The binder covers a strongly acidic patch of its target, where two strands, a short helical stretch and neighboring loops bring several glutamates and aspartates together around a few greasy side chains. The target is an MD-2-related lipid-recognition domain-containing protein from the ostracod *Darwinula stevensoni*, and the binder is a nanobody. Residues are numbered sequentially along each chain, not by an antibody scheme.

Target: MKVFIFLFCSIATAFATEGWVDCGGSASDHGLDISDCPRVPCVFSHGDQFTITGTFTSNVESRTLVPYALITAGGIELDITELLGIDENACNDLVTGDCPIQAGEDLVYRTSGTIIDIPGVSGDLIVTMILAGDNGEDDPLTCAEVHFYIE

Starting nanobody: QVQLVESGGGLVQAGDSLRLACAASGIDPSKYAMGWFRQAPGKEREYIARIRASGIVAYYADSVKGRYTISRDNAKNTAYLQMNSLKPEDTANYYCAAILLFIRSTEPAEWAYWGQGTQVTVSS

Structure prediction before any mutation:
Amino acid sequence: MKVFIFLFCSIATAFATEGWVDCGGSASDHGLDISDCPRVPCVFSHGDQFTITGTFTSNVESRTLVPYALITAGGIELDITELLGIDENACNDLVTGDCPIQAGEDLVYRTSGTIIDIPGVSGDLIVTMILAGDNGEDDPLTCAEVHFYIE
Amino acid sequence: QVQLVESGGGLVQAGDSLRLACAASGIDPSKYAMGWFRQAPGKEREYIARIRASGIVAYYADSVKGRYTISRDNAKNTAYLQMNSLKPEDTANYYCAAILLFIRSTEPAEWAYWGQGTQVTVSS
């Protein structure tokens, strides 16, 4: 007696955050989920913990993976990655895949952090979220623009 | 009182290496990115390298990429610039600088603290 189990493998995207904007990068099939955020704007308060899950297929080799969380405030570009408590070696946060990353590799990235009080950073924000490989943040693997509201 | 003090400059020949150090005092290294700028005679001050407060991630201008390495030791509150394969066009006064870790600027005016500079001269 043969038992056939049909699994709908596309179910993994059922919890993806709606309304973020793909801003480019060399990777394909870029998916994004932000905890407690079914749809933008993602609303957080200072002290809230968050988890970000990114899924993608890399089309390049990379020995490194570096996260960026970028905003513009008052005409000045800010890198808030370190203030969020995200591990700056994103290789440590790969749930699927390893560094060095191989071309054609499917990756699941998951990181967690905390919203801290940053002077001049509240209310509506567009955060540009980047995973950069060896070619740096100007030629990243992934790029996502996400609308946040910080209470 | 914040102080940044560079050392390690000097006269070298093309192809040589030098290591610059920048001893910082009066700042919390966990709150500042560190960087190096240089200024050749008659030129504007050029941004050449930056390292995050953590010491994990560095950025380099194209003119020095592959030849220079920035690093830091936060326990000593000191940043370093390893300069390899030096060329006569690298001749400049080299400045260490500090900026709040979250400000992404290459403009000298946005950097909060500066050393007095150390001269590097590369003869052909």

On the target, one strand supplied Val66, Pro67, Tyr68 and Leu70, and another Ile76 to Asp79. Thr81, Glu82 and Leu83 were helical, while Glu88, Asn89, Asn135, Glu137 and Asp138 lay in loops. The starting binder met this patch with CDR2 and CDR3. Structures and outcomes here were all computed, not measured: a model predicted each complex, and its score for the interface decided how a replacement was judged.

## Round 1: F102V and R104N

Introducing F102V and R104N together gave a large predicted decline in binding, so the template stayed as it was. Both positions are in CDR3. Phe102 had rested on the target's Leu78 and Leu83 while its backbone paired with Asp79. Arg104 had formed salt bridges with Glu77 and Glu137. The model could not place the variant with confidence, leaving no new contacts to read. Asparagine has no charge to offer those glutamates, which may have contributed, but the round can't separate the two replacements.

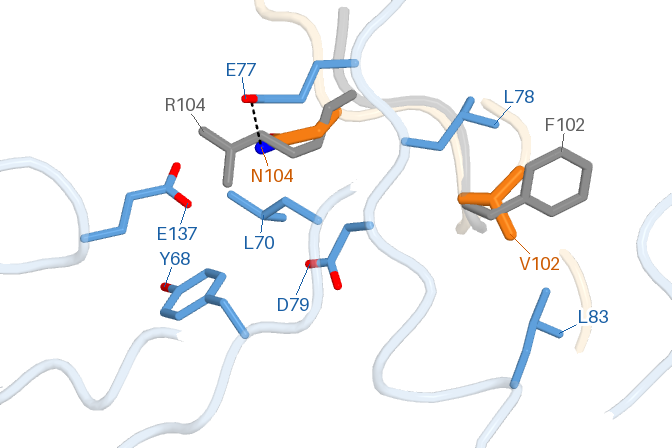
F102V and R104N in CDR3, with the old side chains in gray, the new ones in orange and target residues including Glu77, Leu78, Asp79, Leu83 and Glu137 in blue. Here and below, any dashes link polar atoms that lie close in one sampled model; the discussion ignores those that don't recur across predictions.

## Round 2: L101P and I103V

The pair L101P and I103V was a large loss for predicted binding, and the template was kept. Leu101, in CDR3, had touched the target's Glu82 and Leu83; Ile103 had made only marginal contact with Ile76, Glu77 and Leu78. No reliable placement came back for the variant. Proline restricts the backbone, so it may have disturbed a loop that pairs with the target through its backbone, though I103V was never tested apart from it.

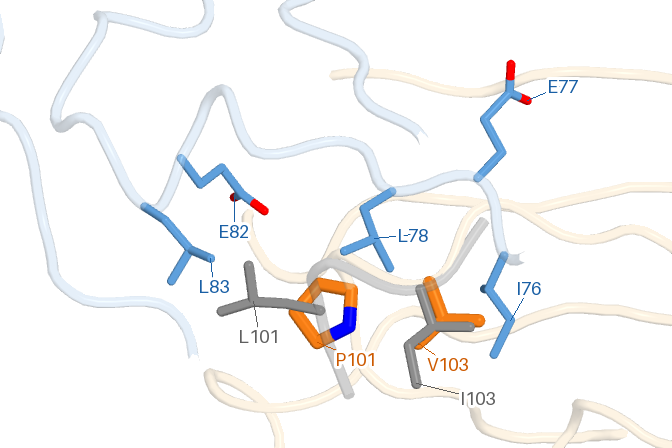
L101P and I103V beside the target's Ile76, Glu77, Leu78, Glu82 and Leu83.

## Round 3: F102M

Applied alone to this binder, F102M was predicted to be roughly neutral for binding the target, and it was not carried forward. Met102 kept the backbone pairing with the target's Asp79 but lost the side-chain contacts with Leu78 and Leu83. Elsewhere, the binder's Tyr59 gained a hydrogen bond to Tyr68, while Leu101 lost its contact with Glu82 and Arg104 its backbone pairing with Glu77. These gains and losses may have roughly offset each other.

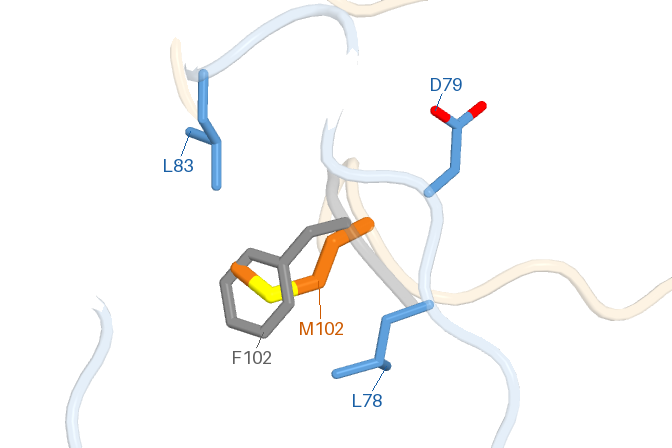
F102M beside the target's Leu78, Asp79 and Leu83.

## Round 4: R52H, F102W and R104N

Introducing R52H, F102W and R104N brought a large predicted decline in binding, and the template did not change. In CDR2, Arg52 had bridged to the target's Asp79 and Glu88, hydrogen-bonded to the backbone of Pro67 and lain against Thr81 and Glu82. The variant had no trustworthy pose. Two arginines facing acidic residues were replaced at once, so weaker charge pairing is a likely contributor; the share due to tryptophan is unknown.

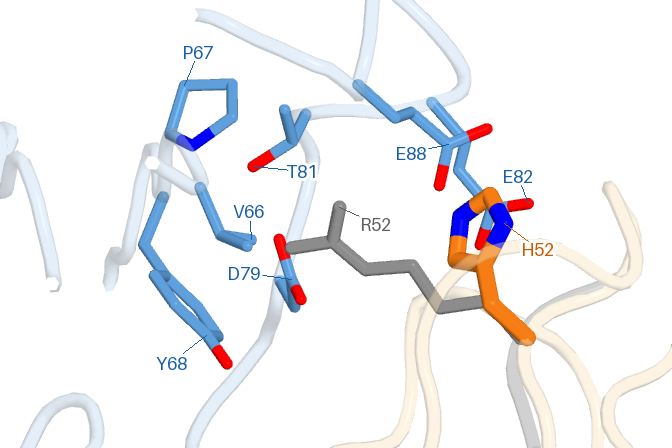
R52H, laid onto the earlier design's pose, near the target's Pro67, Asp79, Thr81, Glu82 and Glu88.

## Round 5: E110Y

E110Y was a gain for predicted binding, and it joined the template. Glu110, in CDR3, had made no steady contact with the target. Tyr110 reached the side chain of Ile76. An aromatic ring suits a greasy neighbor better than a charged group does, and removing a negative charge near an acidic surface may also have helped.

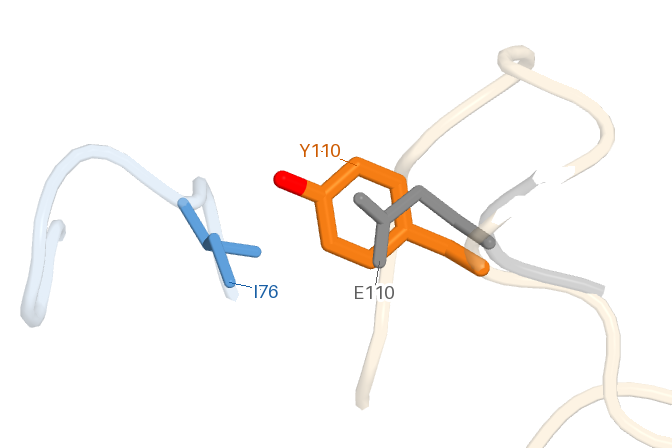
E110Y beside the target's Ile76.

## Round 6: R52Q and I56N

Applied to the updated template, R52Q and I56N were together predicted to be strongly detrimental to binding the target, and neither was kept. Arg52 still held its salt bridges to Asp79 and Glu88, and Ile56, also in CDR2, lay against Glu88. The variant could not be positioned reliably. Glutamine can hydrogen-bond but carries no charge, so losing the salt bridges is a plausible cause, with the effect of I56N unresolved.

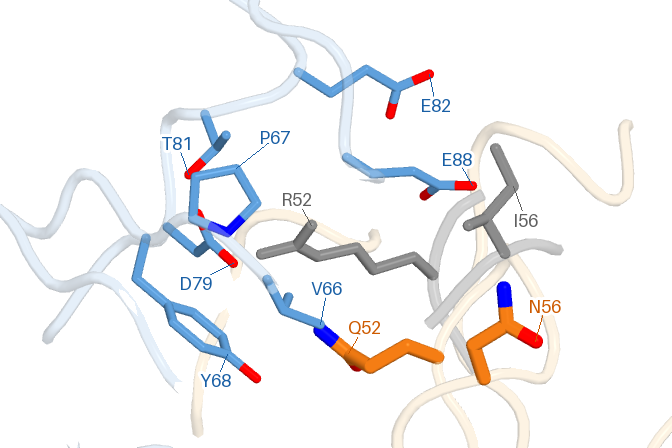
R52Q and I56N near the target's Pro67, Asp79, Glu82 and Glu88.

## Round 7: S54K, F102I and S105Y

Introducing S54K, F102I and S105Y produced a large predicted decline in binding, so the template stood. This time there was a pose to inspect. Ile102 kept the backbone pairing with Asp79 and the contacts with Leu78 and Leu83. Tyr105 gained contact with Ile76 and a hydrogen bond to the backbone of Glu77. In CDR2, Lys54 still touched Glu88, but Ser54's hydrogen bonds to Glu82 and Glu88 were gone; Arg104 also lost its backbone pairing with Glu77. Those losses may have mattered, yet the contacts do not fully explain so large a drop.

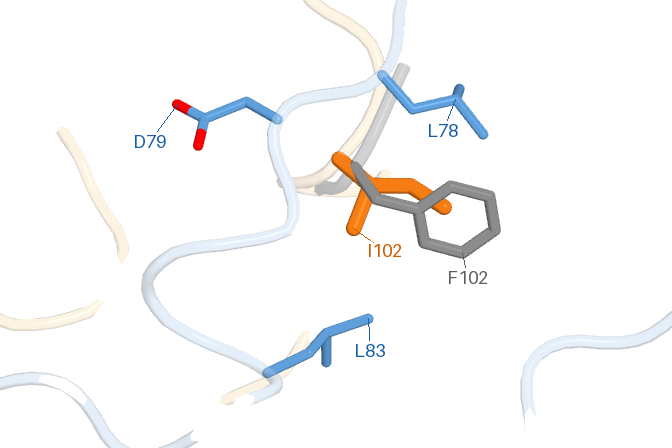
F102I beside the target's Leu78, Asp79 and Leu83.

## Round 8: Y59E, I103R and Y110M

The set Y59E, I103R and Y110M was a large loss for predicted binding, and the template was retained. Tyr59, in CDR2, had lain against the target's Tyr68 and Glu137, and Tyr110 against Ile76. No dependable pose was returned. Glu59 would have put a negative charge near Glu137, a likely source of repulsion, but the three replacements were not separated.

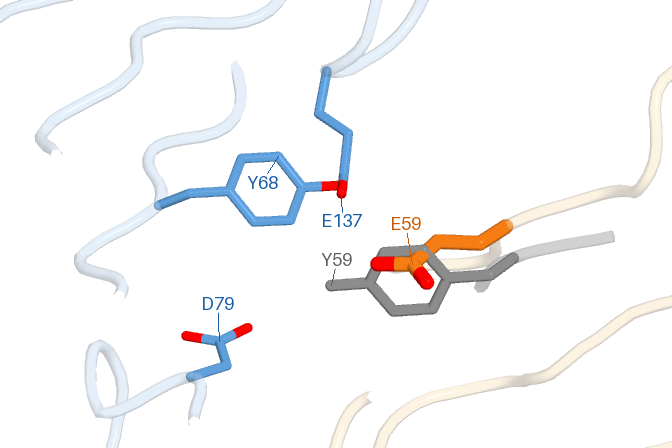
Y59E near the target's Tyr68, Asp79 and Glu137.

## Round 9: I56L and Y59W

Applied to this binder, I56L and Y59W were together predicted to be beneficial for binding the target, and both entered the template. Leu56 kept the contact with Glu88. Trp59 gave up the steadier contacts with Tyr68 and Glu137 for marginal ones with Glu137 and Asp138, while Arg52 gained contact with Tyr68. The changes in contact were small and do not show which replacement helped.

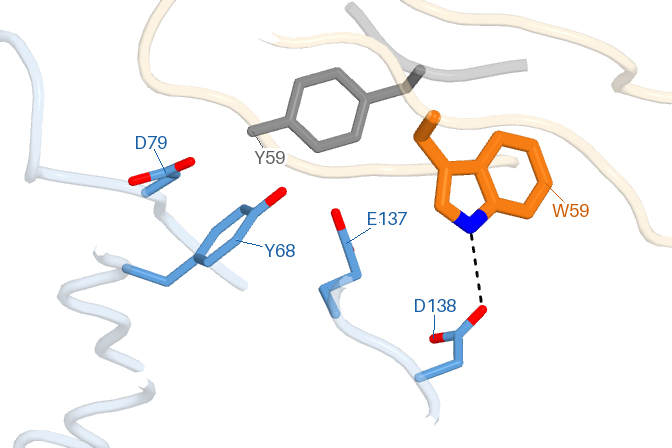
Y59W near the target's Tyr68, Asp79, Glu137 and Asp138.

## Round 10: L101K and F102I

Introducing L101K and F102I gave essentially no predicted shift in binding, and the template was left alone. Lys101 kept contact with Glu82 but lost Leu83; Ile102 kept Leu83 and the backbone pairing with Asp79 but lost Leu78. Lysine's positive charge suits Glu82, which may have made up for some of the lost greasy contact.

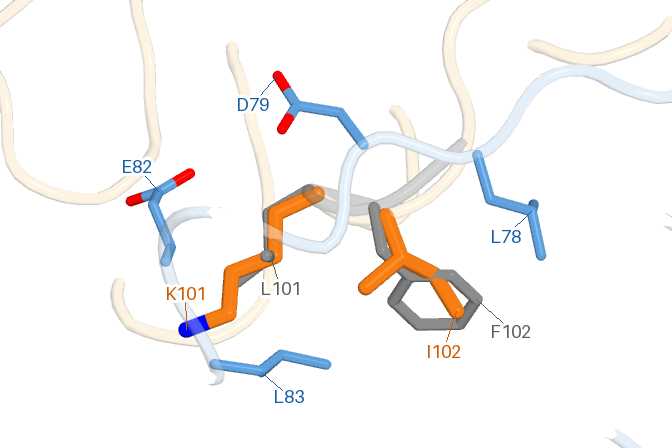
L101K and F102I beside the target's Leu78, Asp79, Glu82 and Leu83.

## Round 11: R52Y

R52Y, tested alone, was a large loss for predicted binding, and Arg52 stayed in the template. Arginine had combined salt bridges to Asp79 and Glu88 with a hydrogen bond to the backbone of Pro67 and contacts with Tyr68, Thr81 and Glu82. With tyrosine there was no confident placement. Its ring carries no positive charge to answer the two acids, the most likely reason for the drop.

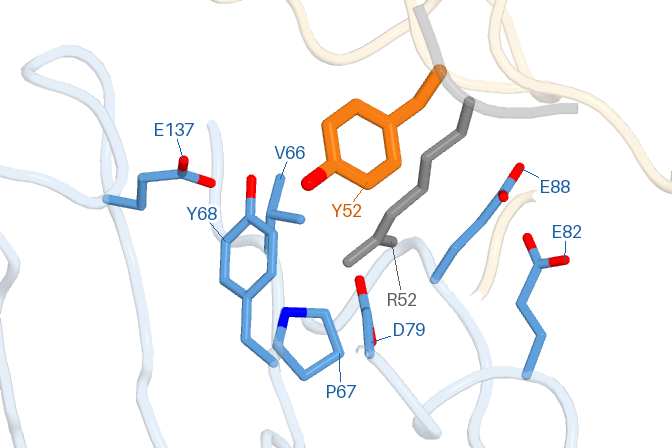
R52Y near the target's Pro67, Tyr68, Asp79, Glu82 and Glu88.

## Round 12: S54K, V57L and W59N

Applied together, S54K, V57L and W59N were predicted to be strongly detrimental to binding the target, and the template was unchanged. All three lie in CDR2, where Ser54 had hydrogen-bonded to Glu82 and Glu88, Val57 had touched Val66, and Trp59 had sat near Glu137 and Asp138. The model settled on no reliable pose, so the contacts cannot say which replacement was responsible.

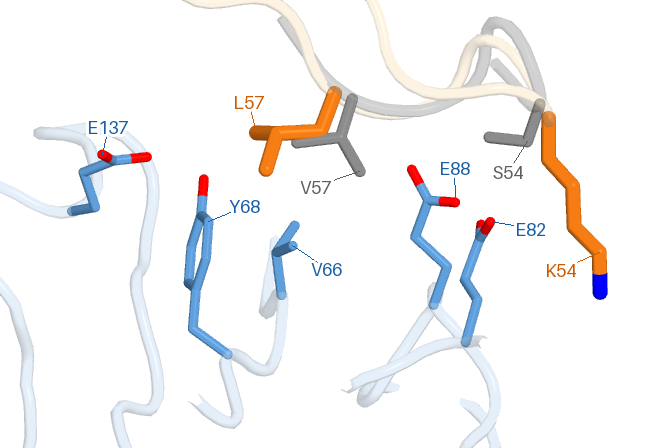
S54K and V57L near the target's Val66, Tyr68, Glu82 and Glu88.

## Round 13: V57W

Introducing V57W alone led to a large predicted decline in binding, and Val57 was kept. Trp57 still lay against the target's Val66 and even added contact with Thr64. The listed contacts therefore do not explain the result; the bulk of tryptophan may have fitted poorly here, but that is only an inference.

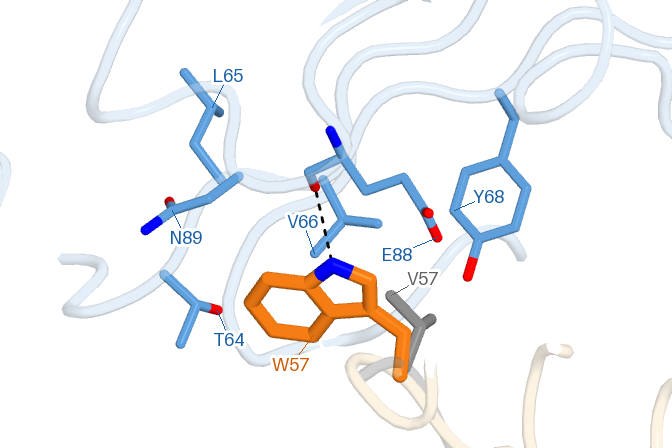
V57W beside the target's Thr64, Val66 and Tyr68.

## Round 14: V57A, F102I and A112D

The combination V57A, F102I and A112D was a gain for predicted binding, and all three replacements joined the template. Ala57 made only marginal contact with Val66 and Tyr68. Ile102 kept Leu83 and the backbone pairing with Asp79, though not Leu78. Position 112, in CDR3, touched nothing steadily before or after. Arg52 gained a hydrogen bond to Thr81 and contact with Glu88, while the backbones of Ala53 and Ser54 lost their hydrogen bonds to Glu82. With gains and losses mixed, the contacts do not identify the cause.

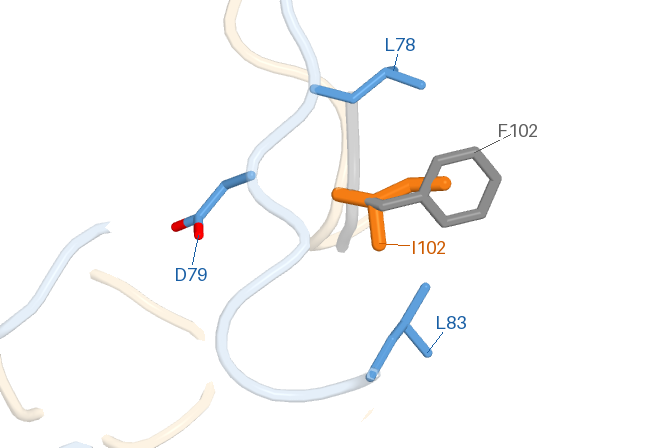
F102I beside the target's Leu78, Asp79 and Leu83.

## Round 15: R52Y, S54K and I102Y

Applied to the new template, R52Y, S54K and I102Y were predicted to be strongly detrimental to binding the target, and none was kept. Arg52 had held Asp79, Glu88, Thr81 and the backbone of Pro67; Ser54 had hydrogen-bonded to Glu88; Ile102 had touched Leu83. No pose could be trusted. Losing arginine's charge again fits the drop, without clearing the other two replacements.

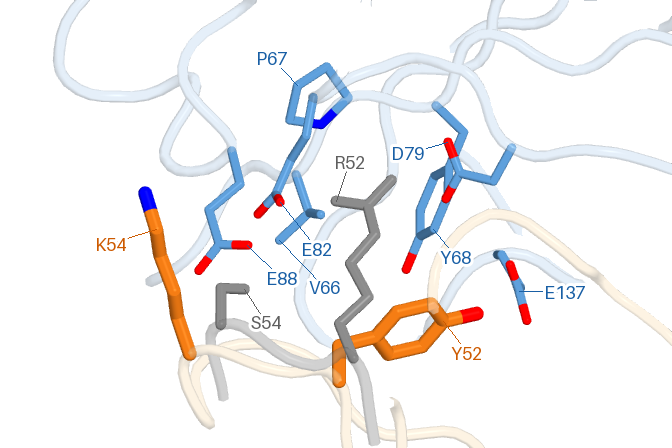
R52Y and S54K near the target's Pro67, Asp79, Glu82 and Glu88.

## Round 16: R104S

Introducing R104S alone caused a large predicted decline in binding, so Arg104 remained. Ser104 kept the backbone pairing with Glu77 and formed a hydrogen bond to it, but the salt bridges to Glu77 and Glu137 disappeared, as did contacts with Leu70 and Asp79. Serine is short and uncharged, so it probably could not replace arginine's reach and charge.

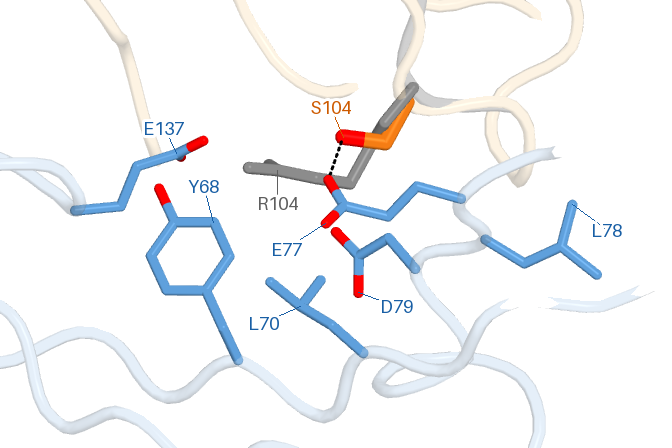
R104S near the target's Leu70, Glu77, Asp79 and Glu137.

## What this target wants from a binder

The best design was the template from round 14, carrying I56L, Y59W, V57A, F102I, E110Y and A112D. Its predicted binding was far better than that of the starting nanobody.

Final nanobody: QVQLVESGGGLVQAGDSLRLACAASGIDPSKYAMGWFRQAPGKEREYIARIRASGLAAWYADSVKGRYTISRDNAKNTAYLQMNSLKPEDTANYYCAAILLIIRSTEPAYWDYWGQGTQVTVSS

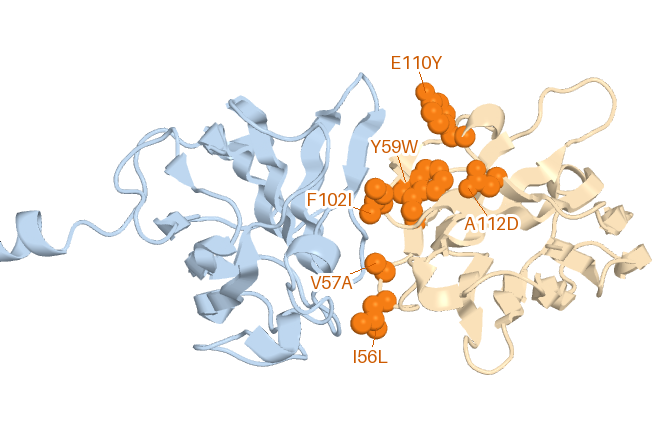
The whole final complex, with the target in pale blue, the binder in pale orange and the side chains that differ from the start as orange spheres.

The predictions favor arginine at 52 and 104, where long, positively charged side chains answer the target's acids: Asp79 and Glu88 for the first, Glu77 and Glu137 for the second. Single replacements at each, R52Y and R104S, were costly, and every combination that removed either arginine also fared badly.

At 110, tyrosine against Ile76 was favored over glutamate. Position 102 tolerated methionine, and isoleucine appeared in neutral, better and far worse combinations, so a medium-sized greasy side chain seems acceptable while the backbone pairs with Asp79. Position 101 is best kept off proline, with some doubt, since proline was tested only alongside another change.

In CDR2, tryptophan at 57 is one to avoid, while alanine was accepted within a favorable set. Leucine at 56 and tryptophan at 59 improved the prediction as a pair, so their separate merits are unknown. Serine at 54 is the safer choice: lysine appeared only in combinations that did badly, though it was never tested alone. More broadly, the predictions favor positive charge aimed at the acidic residues and greasy or aromatic side chains beside Ile76 and Leu83, and they give reason for caution about adding negative charge near Glu137.